# Designing a minibinder for a neuronal calcium sensor

How do you fit a helix against a long, oily surface studded with polar groups and charges? Covering aromatic and aliphatic side chains releases water, but any polar group buried along with them needs a new partner. That is the problem posed by this site on Neuronal calcium sensor 2-like, from Eurotatoria.

Target sequence: MGAKKSKETSSHPKKSDPAELTQEEIQLLLQNTHFNQKQIEEWHSGFIKDCPKGKLDKKKFIDVYKQFYPHGKADKFCGHVFKTFDTDGSGEIDFVEFLIAISVTSQGDIKDKLRMAFNMYDIDKNGRIDKKEMEKIIEAIYDLLGEENRKGENSPPRRVLKIMAKLDKNNDGSLSPDEFINGCLNDEILRHLLAPNAC

Starting design, a 76-residue helical minibinder: DEEEREERELFRLQLKFFAGRDLYRLFKGMGEPPEELERRIEELLSEAAEFLRRTSDEDAREMIRAEMEALRRAGQ

Modelled complex:
């Protein structure tokens, strides 16, 4: 409903202060999250106090993971997360992107969560996940968790081969969104491995 | 002021829940979570319970209770 405004060439500045929460942004968040307006404003106030430039940078995100599990390396995993949400290519997450991600991961339906996971795996953003992209994500997860056993059946290539054997229905070496989502809906073990936020 | 402190605290708790939930679920997908992670999850839950005892903001309480429930279920 808010997205139907036809003022794309308006002379009014859309946002003169990146730390400002505009009415357009509030409407977008009301439509795309489970939060009410008071919750959005509370989130925004807290966000700006830690991120006064209006952007959450990758370093702060990595630091949170390090506080939780210092034995792992979160750099690669957080890089993939940021690419999923960084629509302007800045390497930083603005408040709107942040709050939508929080809403989907905490209270989104299973298909929304699976779509988010697909987008993280689709590194090239070409609408498909190939074997190399899946290997990179599994390696980033291993780095995040500090996994030292990366040989044999636990190796990223072996895991990818098993996953593709189950999910790549047309055997073309890549996964469409439908193959990924339907495969994870129908296989709880694969869902836990590939899209744990959908569980 | 008190409200600003609570809003920052809420934001920081939510980031910790995001990371903790993510790590817990990823470890379960790969095998067994290590005991150190379990202890840090319990510490987060205790920190959140402390926040709930101090705040009178019902919207913040609703958000934190939902996150605590989701995190506990991730451990099931």
């Amino acid at each position: 409903m808010g997205a139907k405004k036809s003022k794309e060439t308006s002379s009014h500045p859309k946002k003169s202060d990146p730390a400002e929460l505009t009415q357009e942004e509030i409407q977008l968040l009301l439509q795309n999250t489970h939060f009410n307006q008071k919750q959005i404003e509370e989130w925004h106030s807290g966000f700006i106090k830690d991120c006064p430039k209006g952007k959450l940078d990758k370093k702060k995100f990595i630091d949170v993971y390090k506080q939780f599990y210092p034995h792992g390396k979160a750099d690669k995993f957080c890089g993939h997360v940021f690419k999923t949400f960084d629509t302007d290519g800045s390497g930083e997450i603005d408040f709107v992107e942040f709050l939508i991600a929080i809403s989907v991961t905490s209270q989104g339906d299973i298909k929304d969560k699976l779509r988010m996971a697909f987008n993280m795996y689709d590194i090239d953003k070409n609408g498909r996940i190939d074997k190399k992209e899946m290997e990179k994500i599994i390696e980033a997860i291993y780095d995040l968790l500090g996994e030292e056993n990366r040989k044999g059946e636990n190796s990223p290539p072996r895991r990818v081969l098993k996953i593709m054997a189950k999910l790549d229905k047309n055997n073309d070496g890549s996964l469409s969104p439908d193959e990924f989502i339907n495969g994870c809906l129908n296989d709880e073990i694969l869902r836990h491995l590939l899209a744990p936020n959908a569980c | 002021d008190e409200e600003e402190r609570e809003e920052r605290e809420l934001f920081r708790l939510q980031l910790k829940f995001f990371a903790g939930r993510d790590l817990y679920r990823l470890f379960k997908g790969m095998g067994e979570p290590p005991e150190e992670l379990e202890r840090r999850i319990e510490e987060l839950l205790s920190e959140a319970a402390e926040f709930l005892r101090r705040t009178s903001d019902e919207d913040a309480r609703e958000m934190i209770r939902a996150e605590m429930e989701a995190l506990r279920r991730a451990g099931q």

All structures and binding effects here are computed, not measured. Each candidate mutates the incumbent, the best design so far, and is judged against it. Residues belong to the binder unless marked as the target's.

1. Phe11Arg + Asp22Ile + Met30Phe: good idea or bad idea for binding? Bad idea; predicted binding drops sharply. In the incumbent, Phe11 nestles among target Trp43, Phe47 and Phe98, Asp22 hydrogen-bonds to target Tyr65, and Met30 touches target Tyr142 and Leu145. The candidate cannot be placed reliably. Burying a charge or losing that bond could be responsible, but no mutation is isolated.

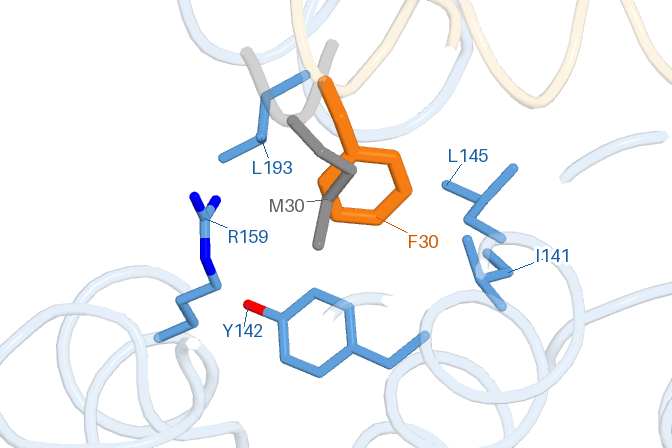
Met30Phe near target Tyr142, Leu145 and Leu193, with the old side chain gray, the new one orange and target residues blue. Each close-up shows one of several predicted models, with close polar atoms joined by dashes; the discussion ignores those that don't recur across predictions.

2. If Gln14Tyr + Lys16Arg were made, would you call the result a stronger or weaker binder? Stronger, by prediction, and both mutations carry forward. In helix 1, Tyr14 keeps glutamine's contact with target Trp43, reaches target Ile102 and hydrogen-bonds to target Thr105, while Phe18 loses those last two partners. Position 16 touches target Phe68 either way, so tyrosine's ring and hydroxyl are the likelier contributors.

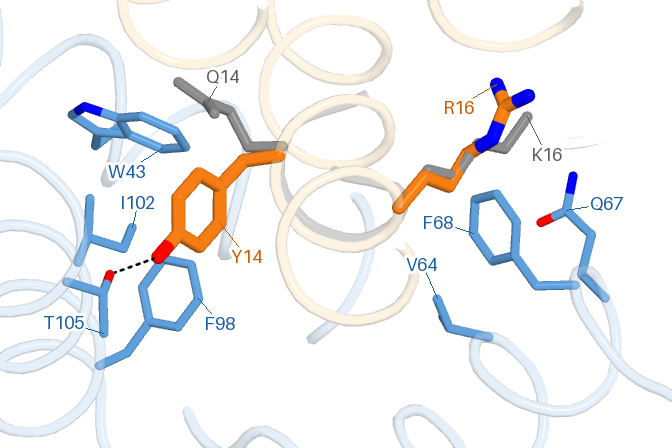
Gln14Tyr + Lys16Arg with target Trp43, Phe68, Ile102 and Thr105.

3. True or false: Leu23Glu + Glu36His would boost affinity? False; predicted affinity plunges, and the binding geometry becomes uncertain. Leu23 lies among target Tyr65, Phe68, Tyr69 and Leu144, probably a costly place for a carboxylate. Replacing Glu36 in helix 2 also risks its hydrogen bond to target His71.

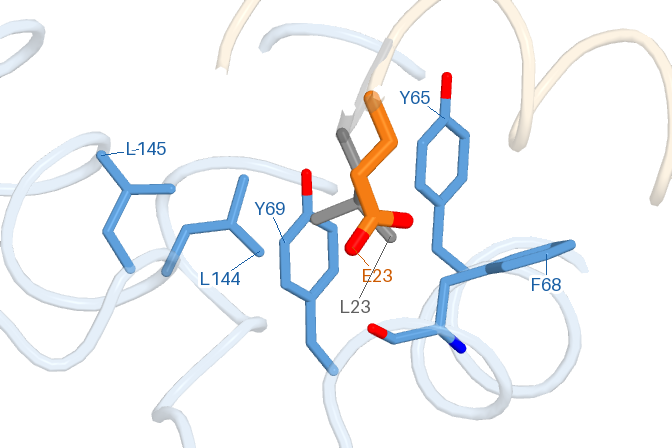
Leu23Glu among target Tyr65, Phe68, Tyr69 and Leu144.

4. How does Gly20Ala change binding? It boosts predicted binding and joins the incumbent. Glycine only grazes target Phe68, whereas alanine rests its methyl group against that residue. Alanine also favors helices, so it may both fill a small gap and steady helix 1.

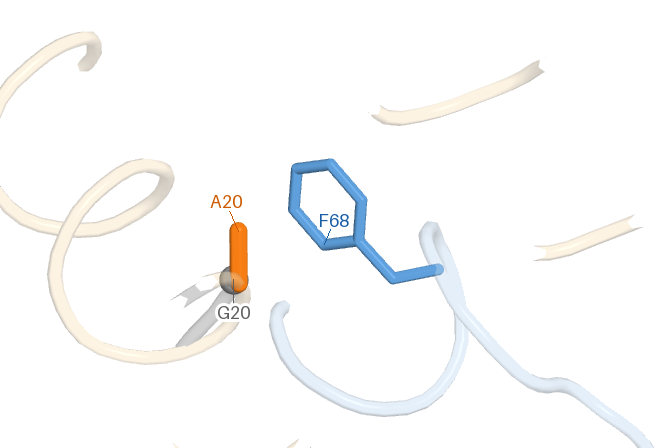
Gly20Ala beside target Phe68.

5. Would Glu7Arg + Arg8Glu + Asp22Gln count as affinity-maturing? No, computed affinity stays flat, and the incumbent stays. Arg7 removes a like-charge pairing with target Glu42 but loses a hydrogen bond to target Ser45, while Glu8 brings negative charge near target Asp50. Gln22 preserves the hydrogen bond to target Tyr65, which may explain why it is tolerated.

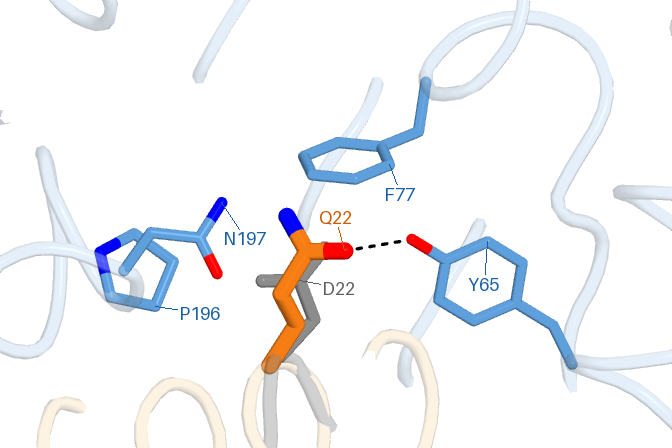
Asp22Gln with target Tyr65, Phe77, Pro196 and Asn197.

6. How about Glu4Ala: good idea or bad? Neither, really; modelled binding holds steady, and the mutation is not kept. Near the start of helix 1, alanine touches target Lys49 as glutamate does, suggesting that this charge contributes little.

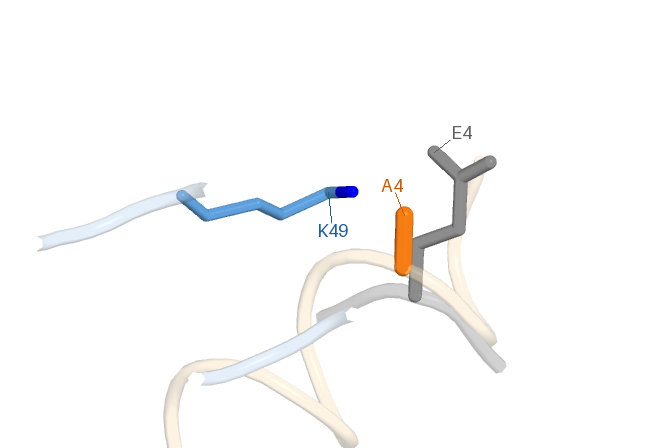
Glu4Ala beside target Lys49.

7. With Ala19Met, would you expect a stronger or weaker binder? Much weaker, the prediction says. Both side chains meet target Val64 and Tyr65, so the contacts alone do not explain the loss. Perhaps the middle of helix 1 lies too close to the target to accommodate methionine comfortably.

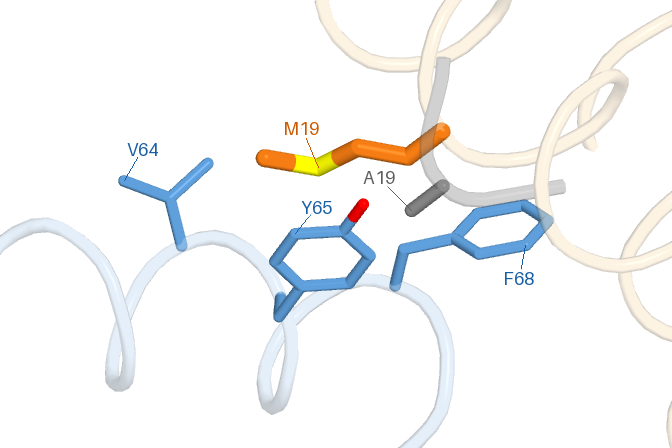
Ala19Met with target Val64, Tyr65 and Phe68.

8. True or false: Arg16Pro + Phe18Leu + Arg21Leu would raise affinity? False; computed affinity falls steeply, with no dependable bound arrangement. In the incumbent, Arg16 leans on target Phe68, while Phe18 and, faintly, Arg21 touch target Asn197. Proline is the leading suspect because it lacks the backbone hydrogen that holds a helical turn together.

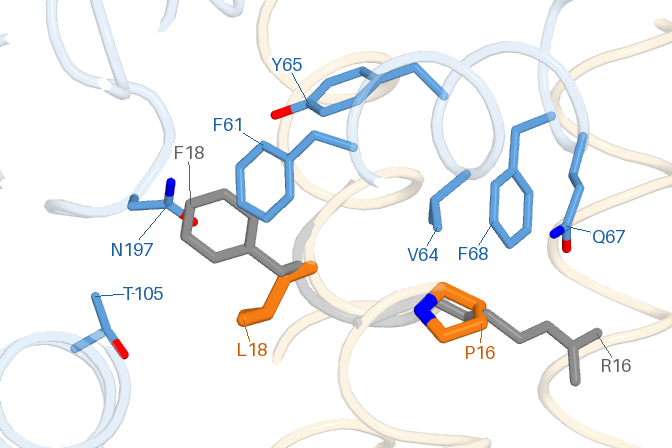
Arg16Pro + Phe18Leu laid onto the earlier design's pose, near target Phe61, Phe68 and Asn197.

9. Briefly, what does Arg16Lys + Phe27Pro do to binding? It badly erodes predicted binding. Lys16 retains the contact with target Phe68. Pro27 still touches target Leu145 but gives up phenylalanine's contact with target Tyr69. Losing that aromatic pairing and distorting helix 1 are both plausible causes.

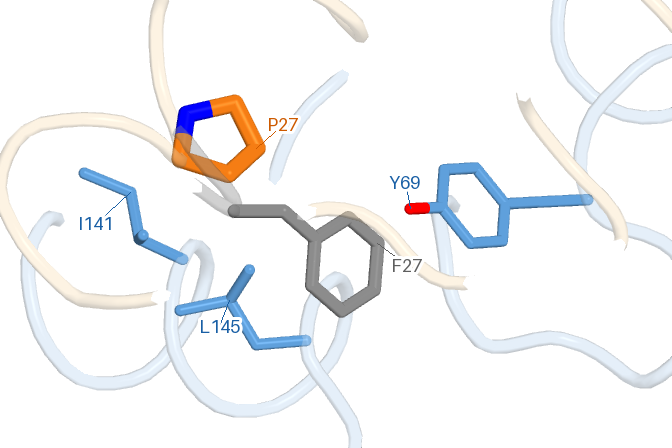
Phe27Pro with target Tyr69, Ile141 and Leu145.

10. Would Tyr14Lys + Leu26Pro mature affinity? No, it greatly erodes modelled affinity. Lys14 keeps target Trp43 but loses target Ile102 and the hydrogen bond to target Thr105. Pro26 abandons leucine's contacts with target Phe77, Ile141, Leu145 and Leu193, and may kink the helix. Either mutation could hurt.

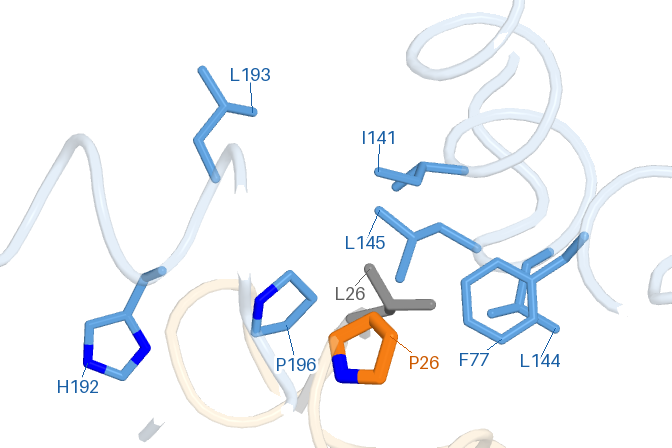
Leu26Pro among target Phe77, Ile141, Leu145 and Leu193.

11. Take Phe11Arg + Phe27Tyr + Arg40Leu: good idea or bad? Bad idea; expected binding drops a long way, and no trustworthy complex emerges. Arginine again replaces the ring that fills the target's aromatic pocket. Tyr27 adds a hydroxyl where Phe27 meets target Tyr69 and Leu145, and leucine cannot reproduce Arg40's hydrogen bond to the backbone of target Gln67. The blame may be shared.

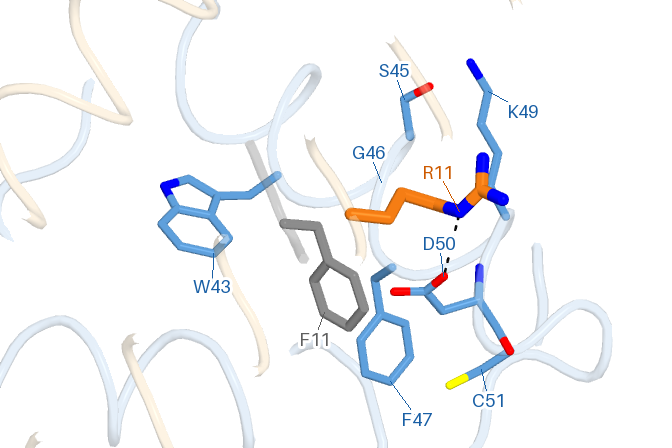
Phe11Arg with target Trp43, Gly46, Phe47 and Asp50.

12. If Glu7Arg were made alone, would the binder be stronger or weaker? Neither; it is predicted to be comparable, so Glu7 remains. Arginine removes the like-charge pairing with target Glu42 but trades the hydrogen bond to target Ser45 for simple contact. These effects may cancel, or both may be small.

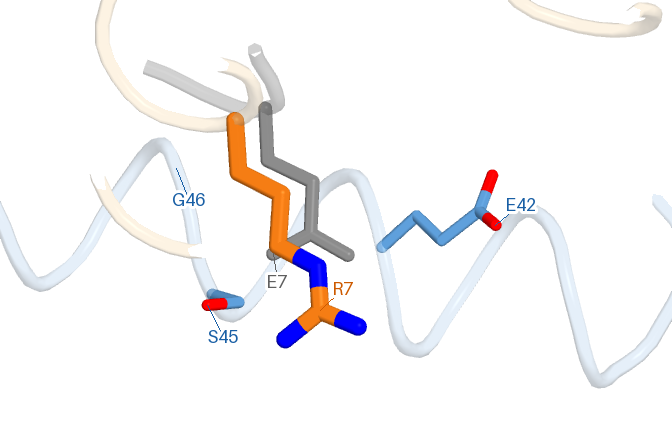
Glu7Arg beside target Glu42, Ser45 and Gly46.

13. True or false: Asp22Ala + Arg40Phe would boost affinity? False; predicted affinity is far lower, and the binder's placement is unresolved. Asp22 hydrogen-bonds to target Tyr65 and Asn197, and Arg40 to the backbone of target Gln67. Neither new side chain can do so, which suggests that at least one of these polar anchors matters.

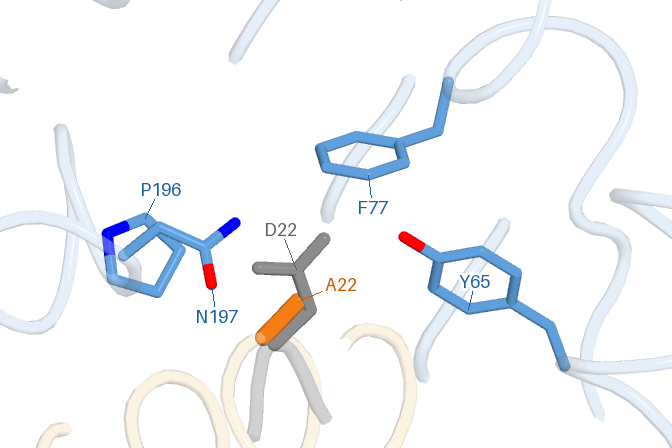
Asp22Ala laid onto the earlier design's pose, with target Tyr65, Phe77, Pro196 and Asn197.

14. How, in short, does Arg21Ser + Met30Trp + Arg40Trp change binding? It severely erodes computed binding. Ser21 loses a marginal contact with target Asn197. Trp30 reaches beyond methionine to target Ile138, Ile141, Arg159 and Leu193, but Trp40 forfeits the backbone bond to target Gln67, and Tyr14 loses its bond to target Thr105. Added bulk may gain local contact while unsettling the wider fit.

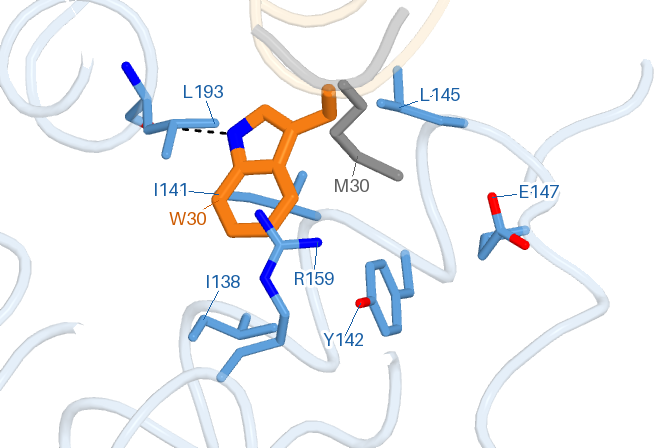
Met30Trp among target Ile138, Tyr142, Arg159 and Leu193.

15. Would Arg8Glu + Gly29Ala + Met30Leu be considered affinity-maturing? Yes, predicted affinity improves, and all three carry forward. Near the end of helix 1, Gly29 only brushes target Ile189, whereas Ala29 settles against target Leu193. Leu30 keeps target Tyr142 and exchanges target Leu145 and Glu147 for target Arg159 and Leu193. This compact nonpolar pair seems a likelier cause than Glu8, which sits near negatively charged target Asp50, though none is tested alone.

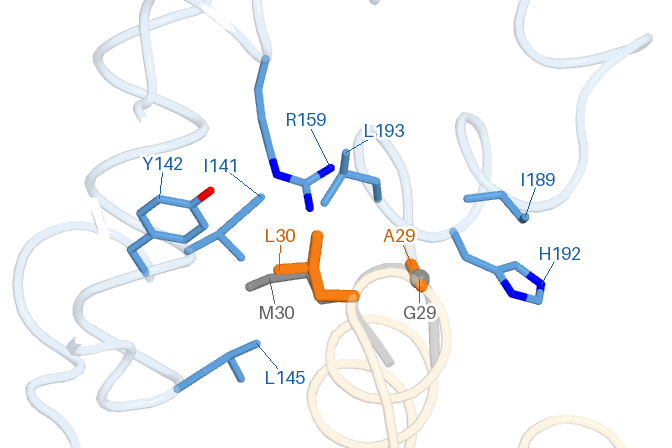
Gly29Ala + Met30Leu with target Tyr142, Arg159, Ile189 and Leu193.

16. Tyr14Phe + Asp22Trp + Asp59Glu: good idea or bad? Bad idea; modelled binding drops heavily. Phe14 lacks the hydroxyl that bonds to target Thr105. Trp22 reaches target Met120 but loses the hydrogen bonds to target Tyr65 and Asn197. In helix 3, Glu59 preserves the bond to target Gln39, so suspicion falls on the other two.

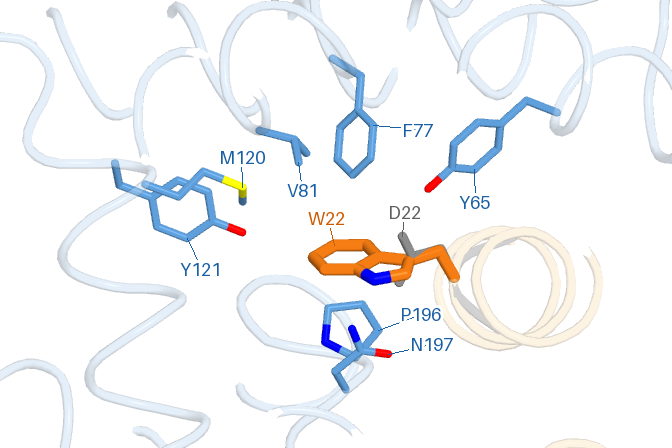
Asp22Trp with target Tyr65, Phe77, Met120 and Asn197.

17. Would Glu4Phe give a stronger or weaker binder? Neither; predicted binding is comparable, and the incumbent stands. Phenylalanine touches target Lys49 without the salt bridge that Glu4 now makes. As with alanine, this edge position seems forgiving.

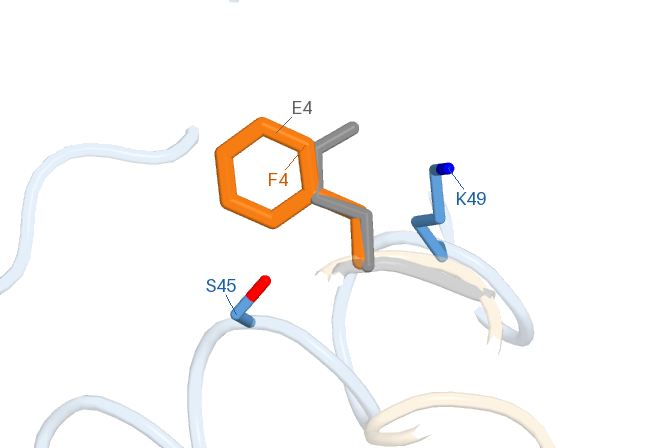
Glu4Phe beside target Ser45 and Lys49.

The best design overall is candidate 15, which carries Arg8Glu + Gln14Tyr + Lys16Arg + Gly20Ala + Gly29Ala + Met30Leu. Its interface is modelled with confidence, and it is predicted to bind far better than the starting design.

Final sequence: DEEEREEEELFRLYLRFFAARDLYRLFKALGEPPEELERRIEELLSEAAEFLRRTSDEDAREMIRAEMEALRRAGQ

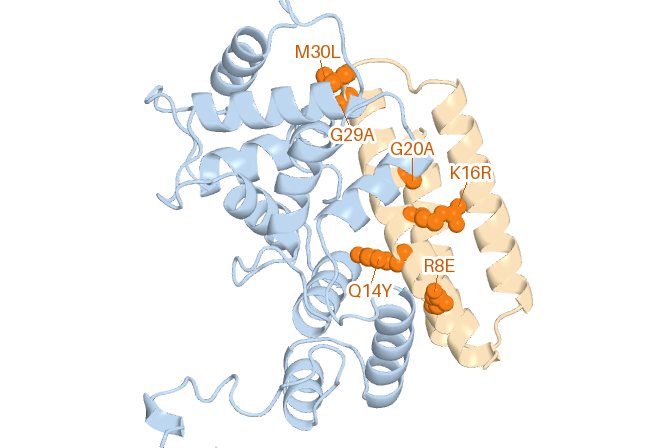
The final complex, with the target pale blue, the binder pale orange and side chains that differ from the start as orange spheres.

What does this target want? The predictions favor an unbroken first helix with a well-fitted hydrophobic face. Phe11 and Tyr14 supply rings around target Trp43 and Phe98, while Leu23, Leu26 and Phe27 cover the surface around target Tyr69, Phe77 and Leu145. Small side chains suit the close approaches: alanine is preferred to methionine at position 19 and to glycine at position 20, each shown by a single mutation. Ala29 and Leu30 appear to suit the patch around target Leu193.

The favored designs also keep their polar anchors, although this evidence comes from combined mutations. Tyr14 offers a hydroxyl to target Thr105, aspartate or glutamine at position 22 bonds to target Tyr65, and Arg40 reaches the backbone of target Gln67. The substitutions tried at positions 4 and 7 make little difference. The predictions argue against proline within helix 1, charge at positions 11 and 23, and trading hydrogen bonds for bulk, even when a larger side chain touches more of the target.